# Editing a minibinder against a surface-adhesin protein E-like domain

The target was a Burkholderiales protein containing a surface-adhesin protein E-like domain. Its binding site spanned several strands, nearby loops and a short stretch of helix, mixing hydrophobic surface with arginines and polar side chains.

Target sequence: MKKWSVCLLLICAAGSAAANWVRVRGDGVVTVLADPSTIVRSGDMVKMWSVINYAQPRIAPDGKAYSSSRQQLEFDCVENQSRSLFFSRHTDFTGWGDVIYRNESPGSWSPAPPGSVGAALRKFACHLP

The starting minibinder, 63 residues long: MRKRYITTRYITPEQYENKDDYAEQFIDQYEALGGFKDVKVLDGFRFDEKTGKYYIDIEYYVD

The two are predicted to dock like this:
């Protein structure tokens, strides 16, 4: 007889939601990550979160140092157009640490340059062949 | 041989109120998302009377 082993160790699946960052591009200066689990599609438009990690701390106009930026990008999967919906700077890598800058105003639509990381991010988010 | 490009980015009035930080945001995003190292904002912010918006010109190079 078995009494309930209730004790779930809450799987807390815990760490699992620790984002599935996929490296899209990297060199000795920056590494760009995208999280496919954040992809949201609405018709021909898709949104996705991305991170920029800087190999060396960058200095903001107010003198504060940051090591990563986060952005929510929106892509038009039919026309080559993309924009930033959200941008923030963080004192630590991969969006960790303190937030030292935040911009919640959507930017203008613009095409991604051919061969750019922005173009690769669009293909990734839109599941283009 | 590298090709030089200039692209125009329009900004909202709200973004204009924080224009220095937004210009740096453009540079950060163009360097990282465009993969360019010589990204530069030309001539600061200007106003386009036809559209009623502020804008900047961003210079970059493609290999």
């Amino acid at each position: 007889m078995k009494k309930w082993s209730v004790c779930l160790l809450l799987i807390c699946a815990a760490g699992s939601a620790a984002a599935n960052w996929v490296r899209v591009r990297g060199d000795g200066v920056v590494t760009v990550l995208a999280d496919p689990s954040t992809i949201v599609r609405s018709g021909d438009m898709v949104k996705m979160w991305s991170v920029i990690n800087y190999a060396q701390p960058r200095i903001a106009p107010d003198g504060k140092a940051y090591s990563s930026s986060r952005q929510q990008l929106e892509f038009d999967c039919v026309e080559n157009q993309s924009r930033s919906l959200f941008f923030s700077r963080h004192t630590d890598f991969t969006g960790w640490g303190d937030v030292i800058y935040r911009n919640e105003s959507p930017g203008s639509w613009s095409p991604a340059p051919p061969g750019s990381v922005g173009a690769a991010l669009r293909k990734f988010a839109c599941h283009l062949p | 041989m590298r090709k030089r490009y200039i692209t125009t980015r329009y900004i909202t009035p709200e973004q204009y109120e924080n224009k220095d930080d937004y210009a740096e945001q453009f540079i950060d995003q163009y360097e990282a998302l465009g993969g360019f190292k010589d990204v530069k904002v030309l001539d600061g912010f200007r106003f386009d009377e036809k559209t009623g918006k502020y804008y900047i010109d961003i210079e970059y190079y493609v290999d």

The binder laid its first helix across the site, pointing acidic residues toward target R58 and R89, while its first strand met the target loop around S110. All structures and effects on binding described here came from computation, not experiment. Each trial was compared with the working design, the best one found up to that point.

## Trial 1: Q25H

The Q25H replacement was predicted to compromise affinity. Binder Q25 had rested against target F87 and hydrogen-bonded to target Y101 and N103. The variant could not be placed reliably, so its contacts were unknown, but a rigid histidine ring may have been unable to reproduce glutamine's bonding geometry.

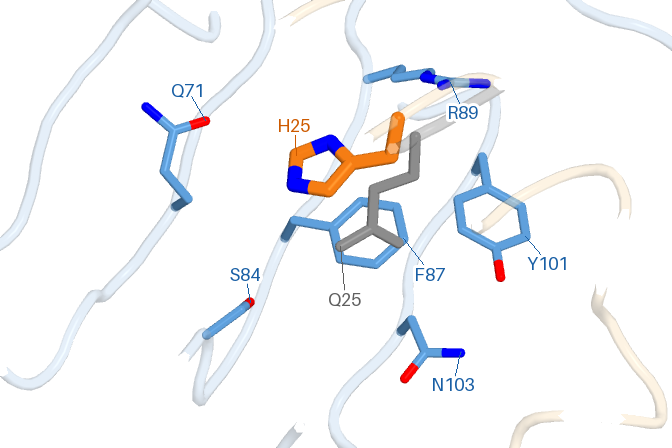
Q25H, with the old side chain gray, the new one orange, and target residues including F87, Y101 and N103 blue. In every panel, a dashed line is a polar contact in that particular model; the discussion ignores those that don't recur across predictions.

## Trial 2: D20G

The D20G change was neutral for modelled binding and was not kept. Aspartate and glycine both only grazed target P61, suggesting that the side chain contributed little. New hydrogen bonds elsewhere brought no clear benefit.

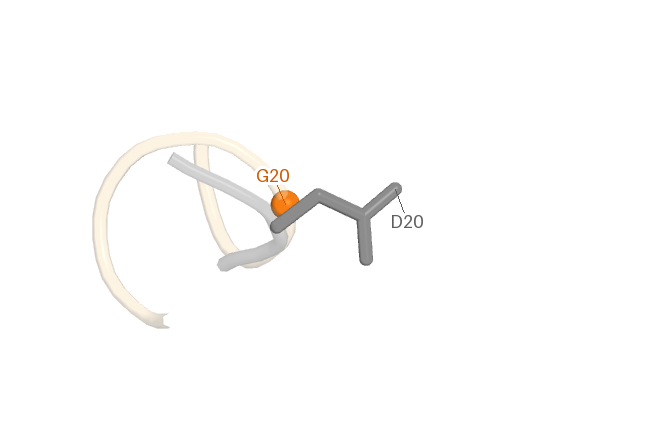
D20G, with no target residue close enough to be drawn.

## Trial 3: E24Q

With E24Q, the binder was predicted to bind more tightly, and this became the working design. Glutamine preserved glutamate's contact with target P61, added one with target R89 and hydrogen-bonded to target Y66. An amide can donate hydrogen bonds as well as accept them, which may have suited this spot better than another negative charge.

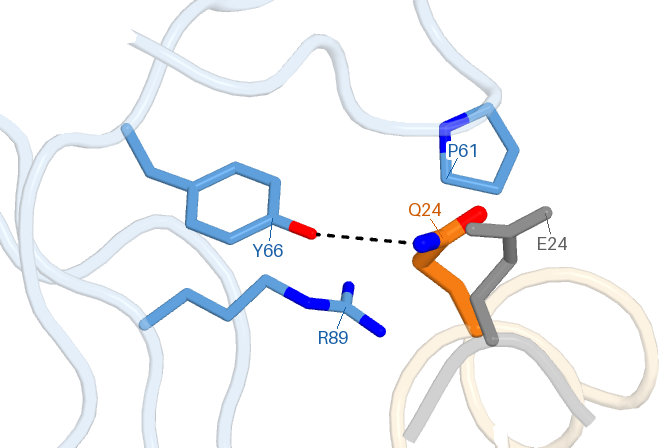
E24Q beside target P61, Y66 and R89.

## Trial 4: Q15N

Q15N seemed to leave computed affinity intact and was set aside. Glutamine had brushed target S105 and P106, whereas asparagine hydrogen-bonded to target N103. Binder Q29 lost its bond to target Q71, perhaps cancelling the gain.

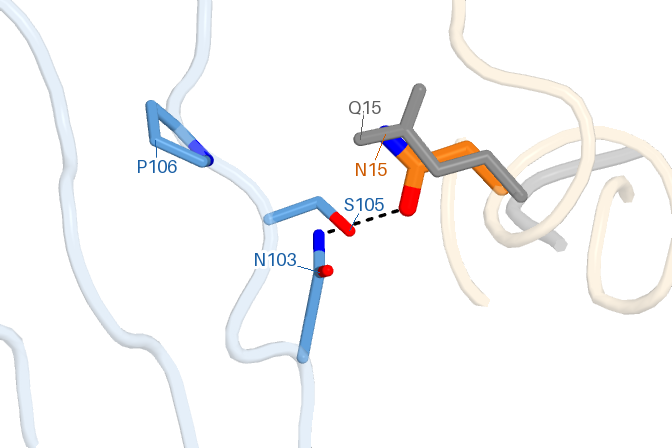
Q15N near target N103, S105 and P106.

## Trial 5: L33Q

The L33Q replacement severely compromised predicted affinity. Backbone hydrogen bonds to target V117 and G118 survived, but leucine's contact with target V32 disappeared. Putting a polar amide in these hydrophobic surroundings probably cost it water partners without supplying new ones.

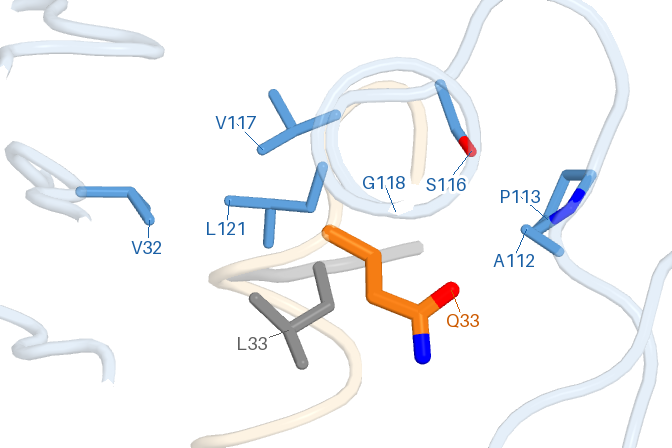
L33Q among target V32, V117, G118 and L121.

## Trial 6: A32F

The A32F change made little difference to predicted binding, so alanine stayed. Phenylalanine reached target V29, V30, Y54 and R58 but gave up alanine's contact with target I52. With neighboring contacts also rearranging, the ring may simply have traded one fit for another.

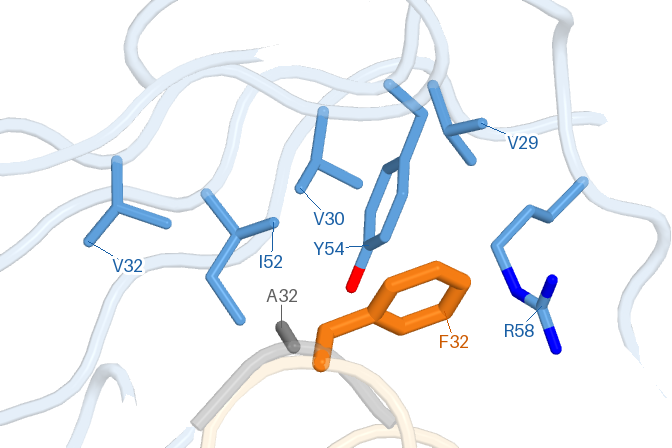
A32F with target V29, V30, I52, Y54 and R58.

## Trial 7: F36W

With F36W, the modelled binder appeared to hold on about as tightly, and phenylalanine was retained. It had leaned on target P113, which tryptophan only skimmed. The larger ring apparently found no useful extra surface.

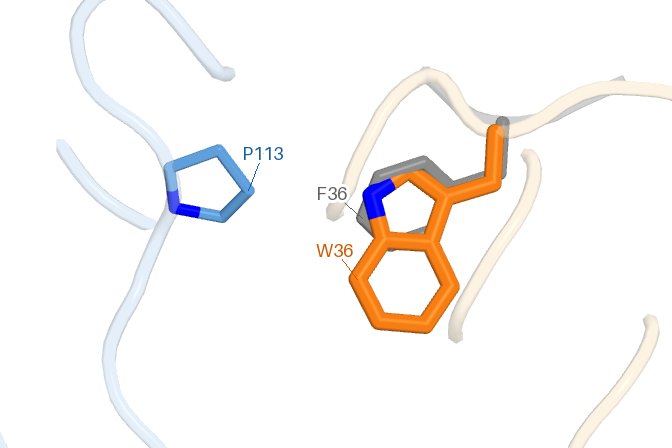
F36W next to target P113.

## Trial 8: A32L and L33A

Together, A32L and L33A diminished predicted affinity. The binder shifted: its residue 32 moved from target I52 to Y54 and R58, while its residue 33 exchanged target V32 for I52 and lost the backbone bonds to target V117 and G118. The salt bridge from binder E31 to target R58 also broke. Shrinking binder L33 may have removed an anchor, though neither replacement was tested alone.

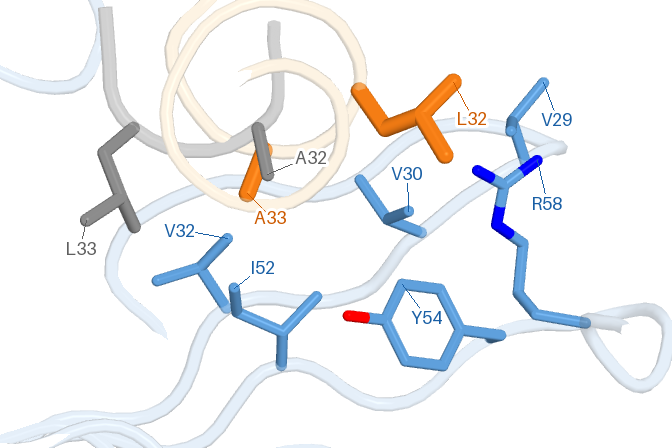
A32L and L33A near target V32, I52, Y54 and R58, with the old binder laid onto the new pose.

## Trial 9: Q29L

The Q29L replacement spared computed affinity but was not adopted. Leucine gave up hydrogen bonds to target Q71 and S84, yet lay against target Q71 and F87. Nonpolar contact may have compensated for the missing bonds.

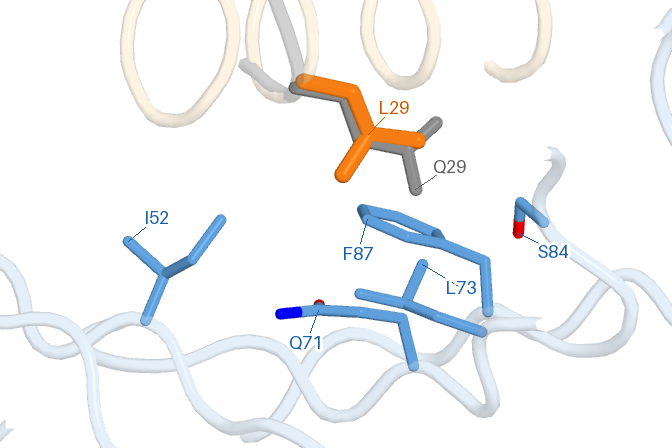
Q29L facing target Q71, S84 and F87.

## Trial 10: E14K

The E14K change was predicted to be neutral for binding and was dropped. Glutamate had hardly reached target S105, and lysine made no lasting contact. The charge reversal probably sat too far out to matter.

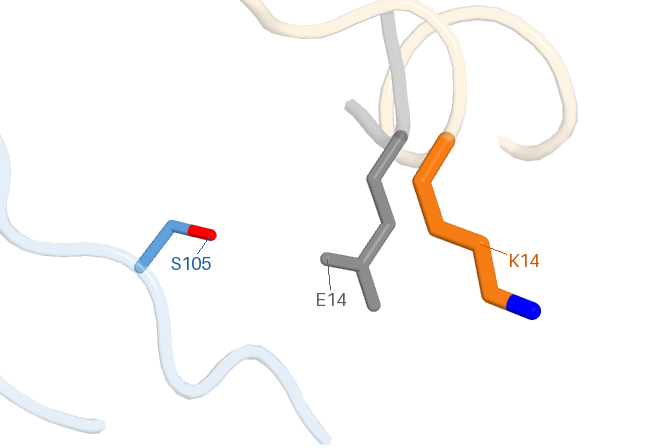
E14K near target S105.

## Trial 11: Q24E, D28R and F36S

With Q24E, D28R and F36S, the binder was expected to bind far less tightly, and no reliable arrangement of the complex emerged. Q24E undid an earlier gain, and F36S removed the ring resting on target P113. D28R put a positive charge where aspartate had formed a salt bridge with target R58 and a hydrogen bond with target Y66. Repulsion was plausible, but its share of the loss could not be separated.

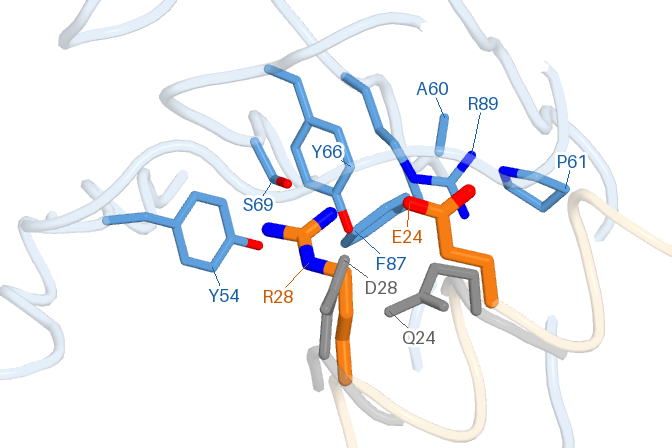
D28R and Q24E near target Y54, P61, Y66 and R89, with the variant laid onto the earlier design's pose.

## Trial 12: A32I

A32I seemed to enhance modelled affinity and joined E24Q in the working design. Isoleucine kept alanine's contact with target I52 while reaching target V30 and Y54. Phenylalanine and leucine had both lost that original contact, so a side chain branching close to the backbone may have fitted this hydrophobic patch better.

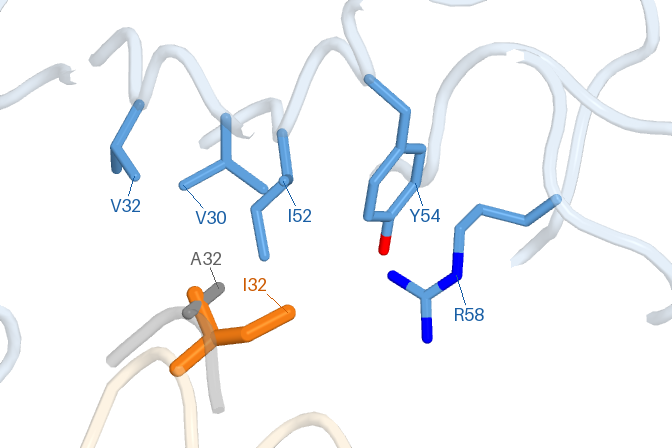
A32I among target V30, I52 and Y54.

## Trial 13: E14S

The E14S replacement left predicted affinity about the same and was not kept. Serine lost glutamate's faint contact with target S105. As with lysine, the result suggested a peripheral, tolerant position.

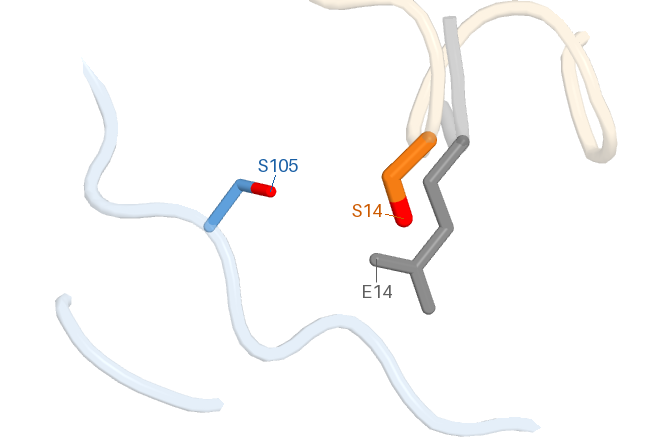
E14S near target S105.

## Trial 14: D21Q and K53L

The D21Q and K53L changes helped predicted binding, and both were carried forward. Binder Q21 stayed against target P61 and Y101, exchanging a salt bridge with target R89 for hydrogen bonds to target D62 and R89. Binder residue 53, on the third strand, had no persistent target contact before or after. Elsewhere, binder Q15 gained a bond to target S105. An indirect effect of K53L remained possible, so neither replacement could take sole credit.

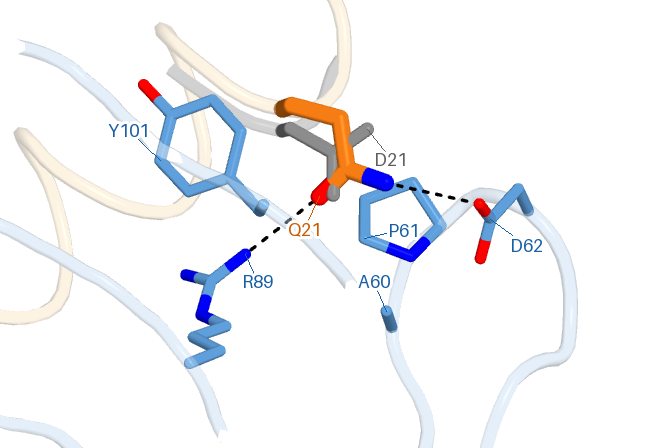
D21Q beside target P61, D62, R89 and Y101.

## Trial 15: Y5K, Q21D and Y30F

With Y5K, Q21D and Y30F, the binder was computed to bind more tightly, and all three entered the working design. Binder D21 regained its salt bridge with target R89. Binder F30, lacking tyrosine's hydroxyl, kept contact with target P111 but not S110, while binder residue 5 remained off the interface.

New hydrogen bonds linked binder R9 to target S110, and binder Q24 to target R89 and the I59 backbone. These may have contributed, but the combined edit did not establish which residue was preferable at binder position 21.

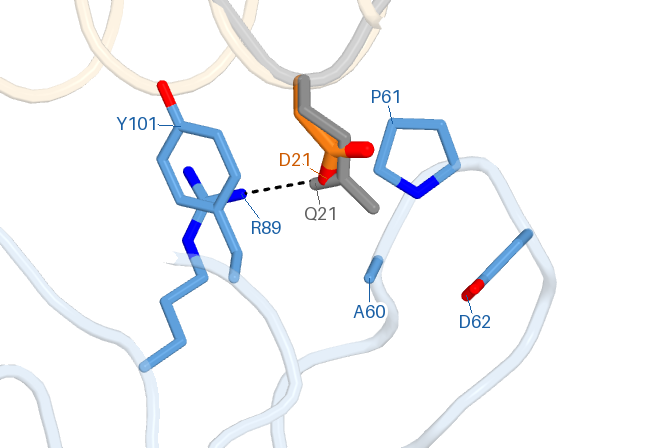
Q21D beside target P61, D62, R89 and Y101.

## Trial 16: Q15M, Q24Y and L33F

Q15M, Q24Y and L33F together diminished modelled affinity. Methionine lost the hydrogen bond to target S105. Tyrosine bonded to target R58 and Y66 but gave up the bonds to target I59 and R89. Phenylalanine touched more hydrophobic surface, including target I52, F87 and L121, yet lost the backbone bond to target V117. Binder D21 also lost its salt bridge. The bulkier rings may have disturbed the polar contacts, though no single cause was isolated.

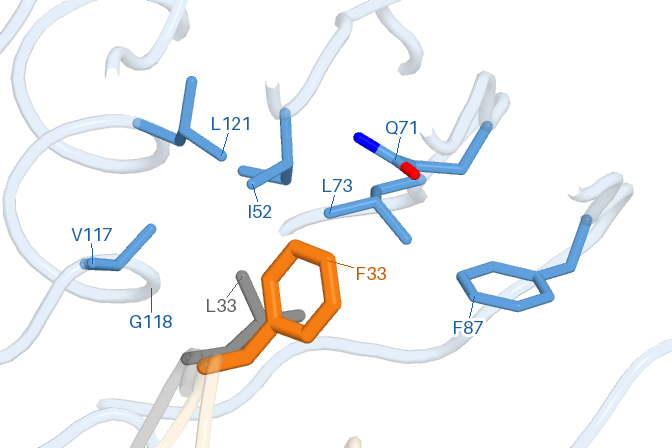
L33F among target I52, L73, F87, V117 and L121.

## Trial 17: F36Y

The F36Y replacement was predicted to weaken affinity. Phenylalanine had lain against target P111 and P113, whereas tyrosine touched only the latter. Binder F30 also lost target P111, and binder L33 lost target L73. Accommodating the hydroxyl may have loosened this nonpolar cluster.

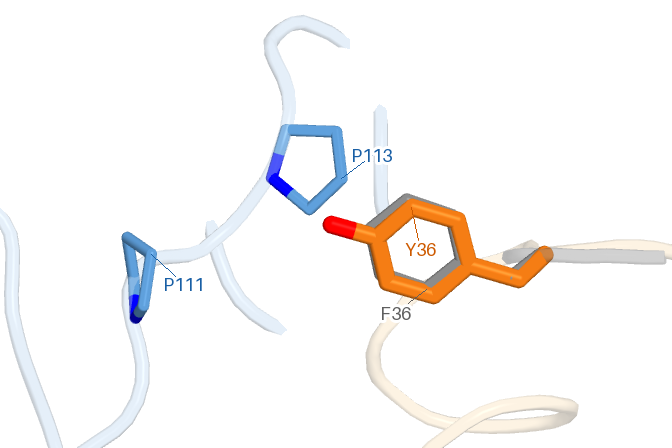
F36Y alongside target P111 and P113.

## Trial 18: R9I

The R9I change badly hurt computed binding. Arginine had run along target S108 and hydrogen-bonded to target S110 and the W109 backbone. Isoleucine only grazed target S108, probably because it lacked both the reach and the hydrogen-bond donors to engage this loop.

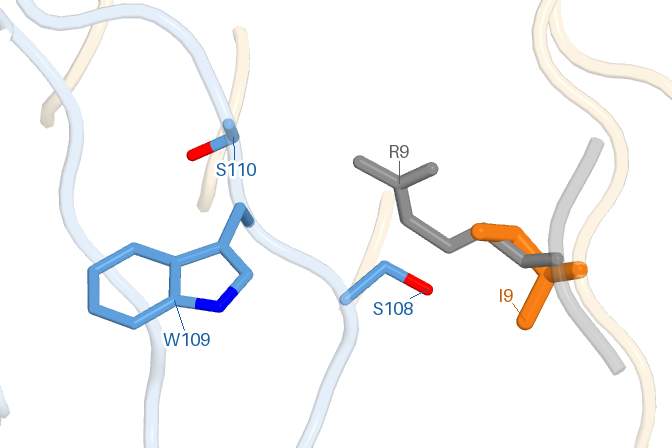
R9I next to target S108, W109 and S110.

## Trial 19: R9K, L33F and G34K

With R9K, L33F and G34K, the binder was predicted to bind less tightly. Binder K9 held none of arginine's loop contacts, hinting that positive charge alone was insufficient. Binder F33 again reached target I52 and L121 but lost the backbone bond to target V117. Where glycine had made only glancing contacts, binder K34 bonded to target S110 and the P111 backbone, apparently too little to offset the losses.

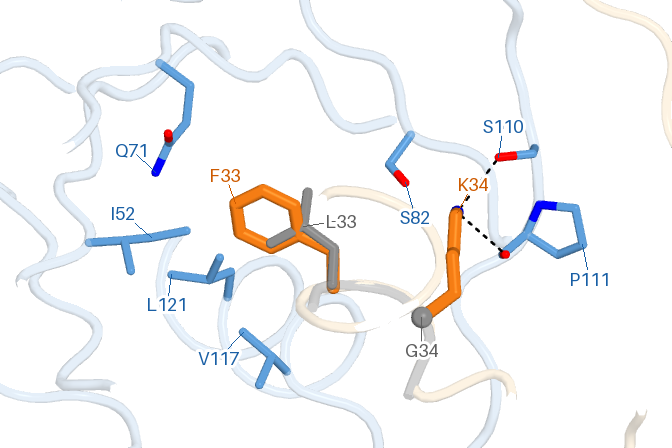
L33F and G34K with target I52, S110, P111, V117 and L121.

## The resulting design

The best design came from trial 15 and carried Y5K, E24Q, Y30F, A32I and K53L, with binder position 21 back at aspartate. Its predicted binding was far better than the starting design's, and its interface was modelled with confidence.

Final sequence: MRKRKITTRYITPEQYENKDDYAQQFIDQFEILGGFKDVKVLDGFRFDEKTGLYYIDIEYYVD

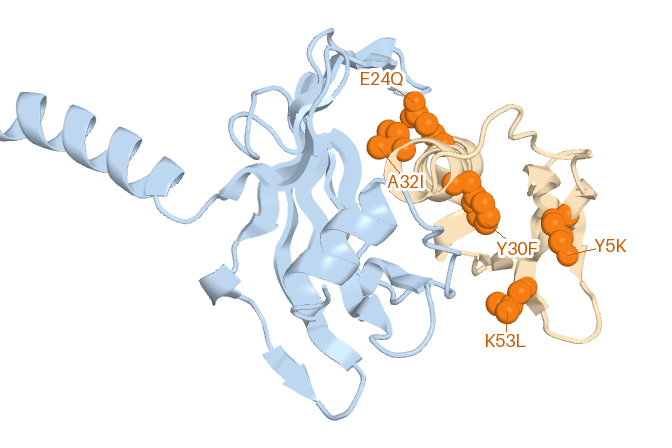
The final complex, with the target pale blue, the binder pale orange, and side chains that differ from the start as orange spheres.

## What this target wants from a binder

The predictions favored a binder helix with a polar stretch followed by a hydrophobic one. In the polar stretch, binder D21 and D28 paired with the target's arginines, although glutamine also served at position 21. Binder Q24 bonded to target I59, Y66 and R89, and binder Q25 to target Y101 and N103.

Farther along, the models favored isoleucine at binder position 32, against target Y54, and leucine at 33, with its backbone bonded to target V117 and G118. Binder F30 and F36 covered the target's proline-bearing loop, while binder R9 supplied long-reaching hydrogen-bond donors for target W109 and S110.

Binder positions 14, 15, 20 and 29 tolerated the single replacements tried. The predictions argued against isoleucine at 9, histidine at 25, glutamine at 33 and tyrosine at 36. Less directly, combined edits warned against a positive charge at 28 or resizing the leucine at 33.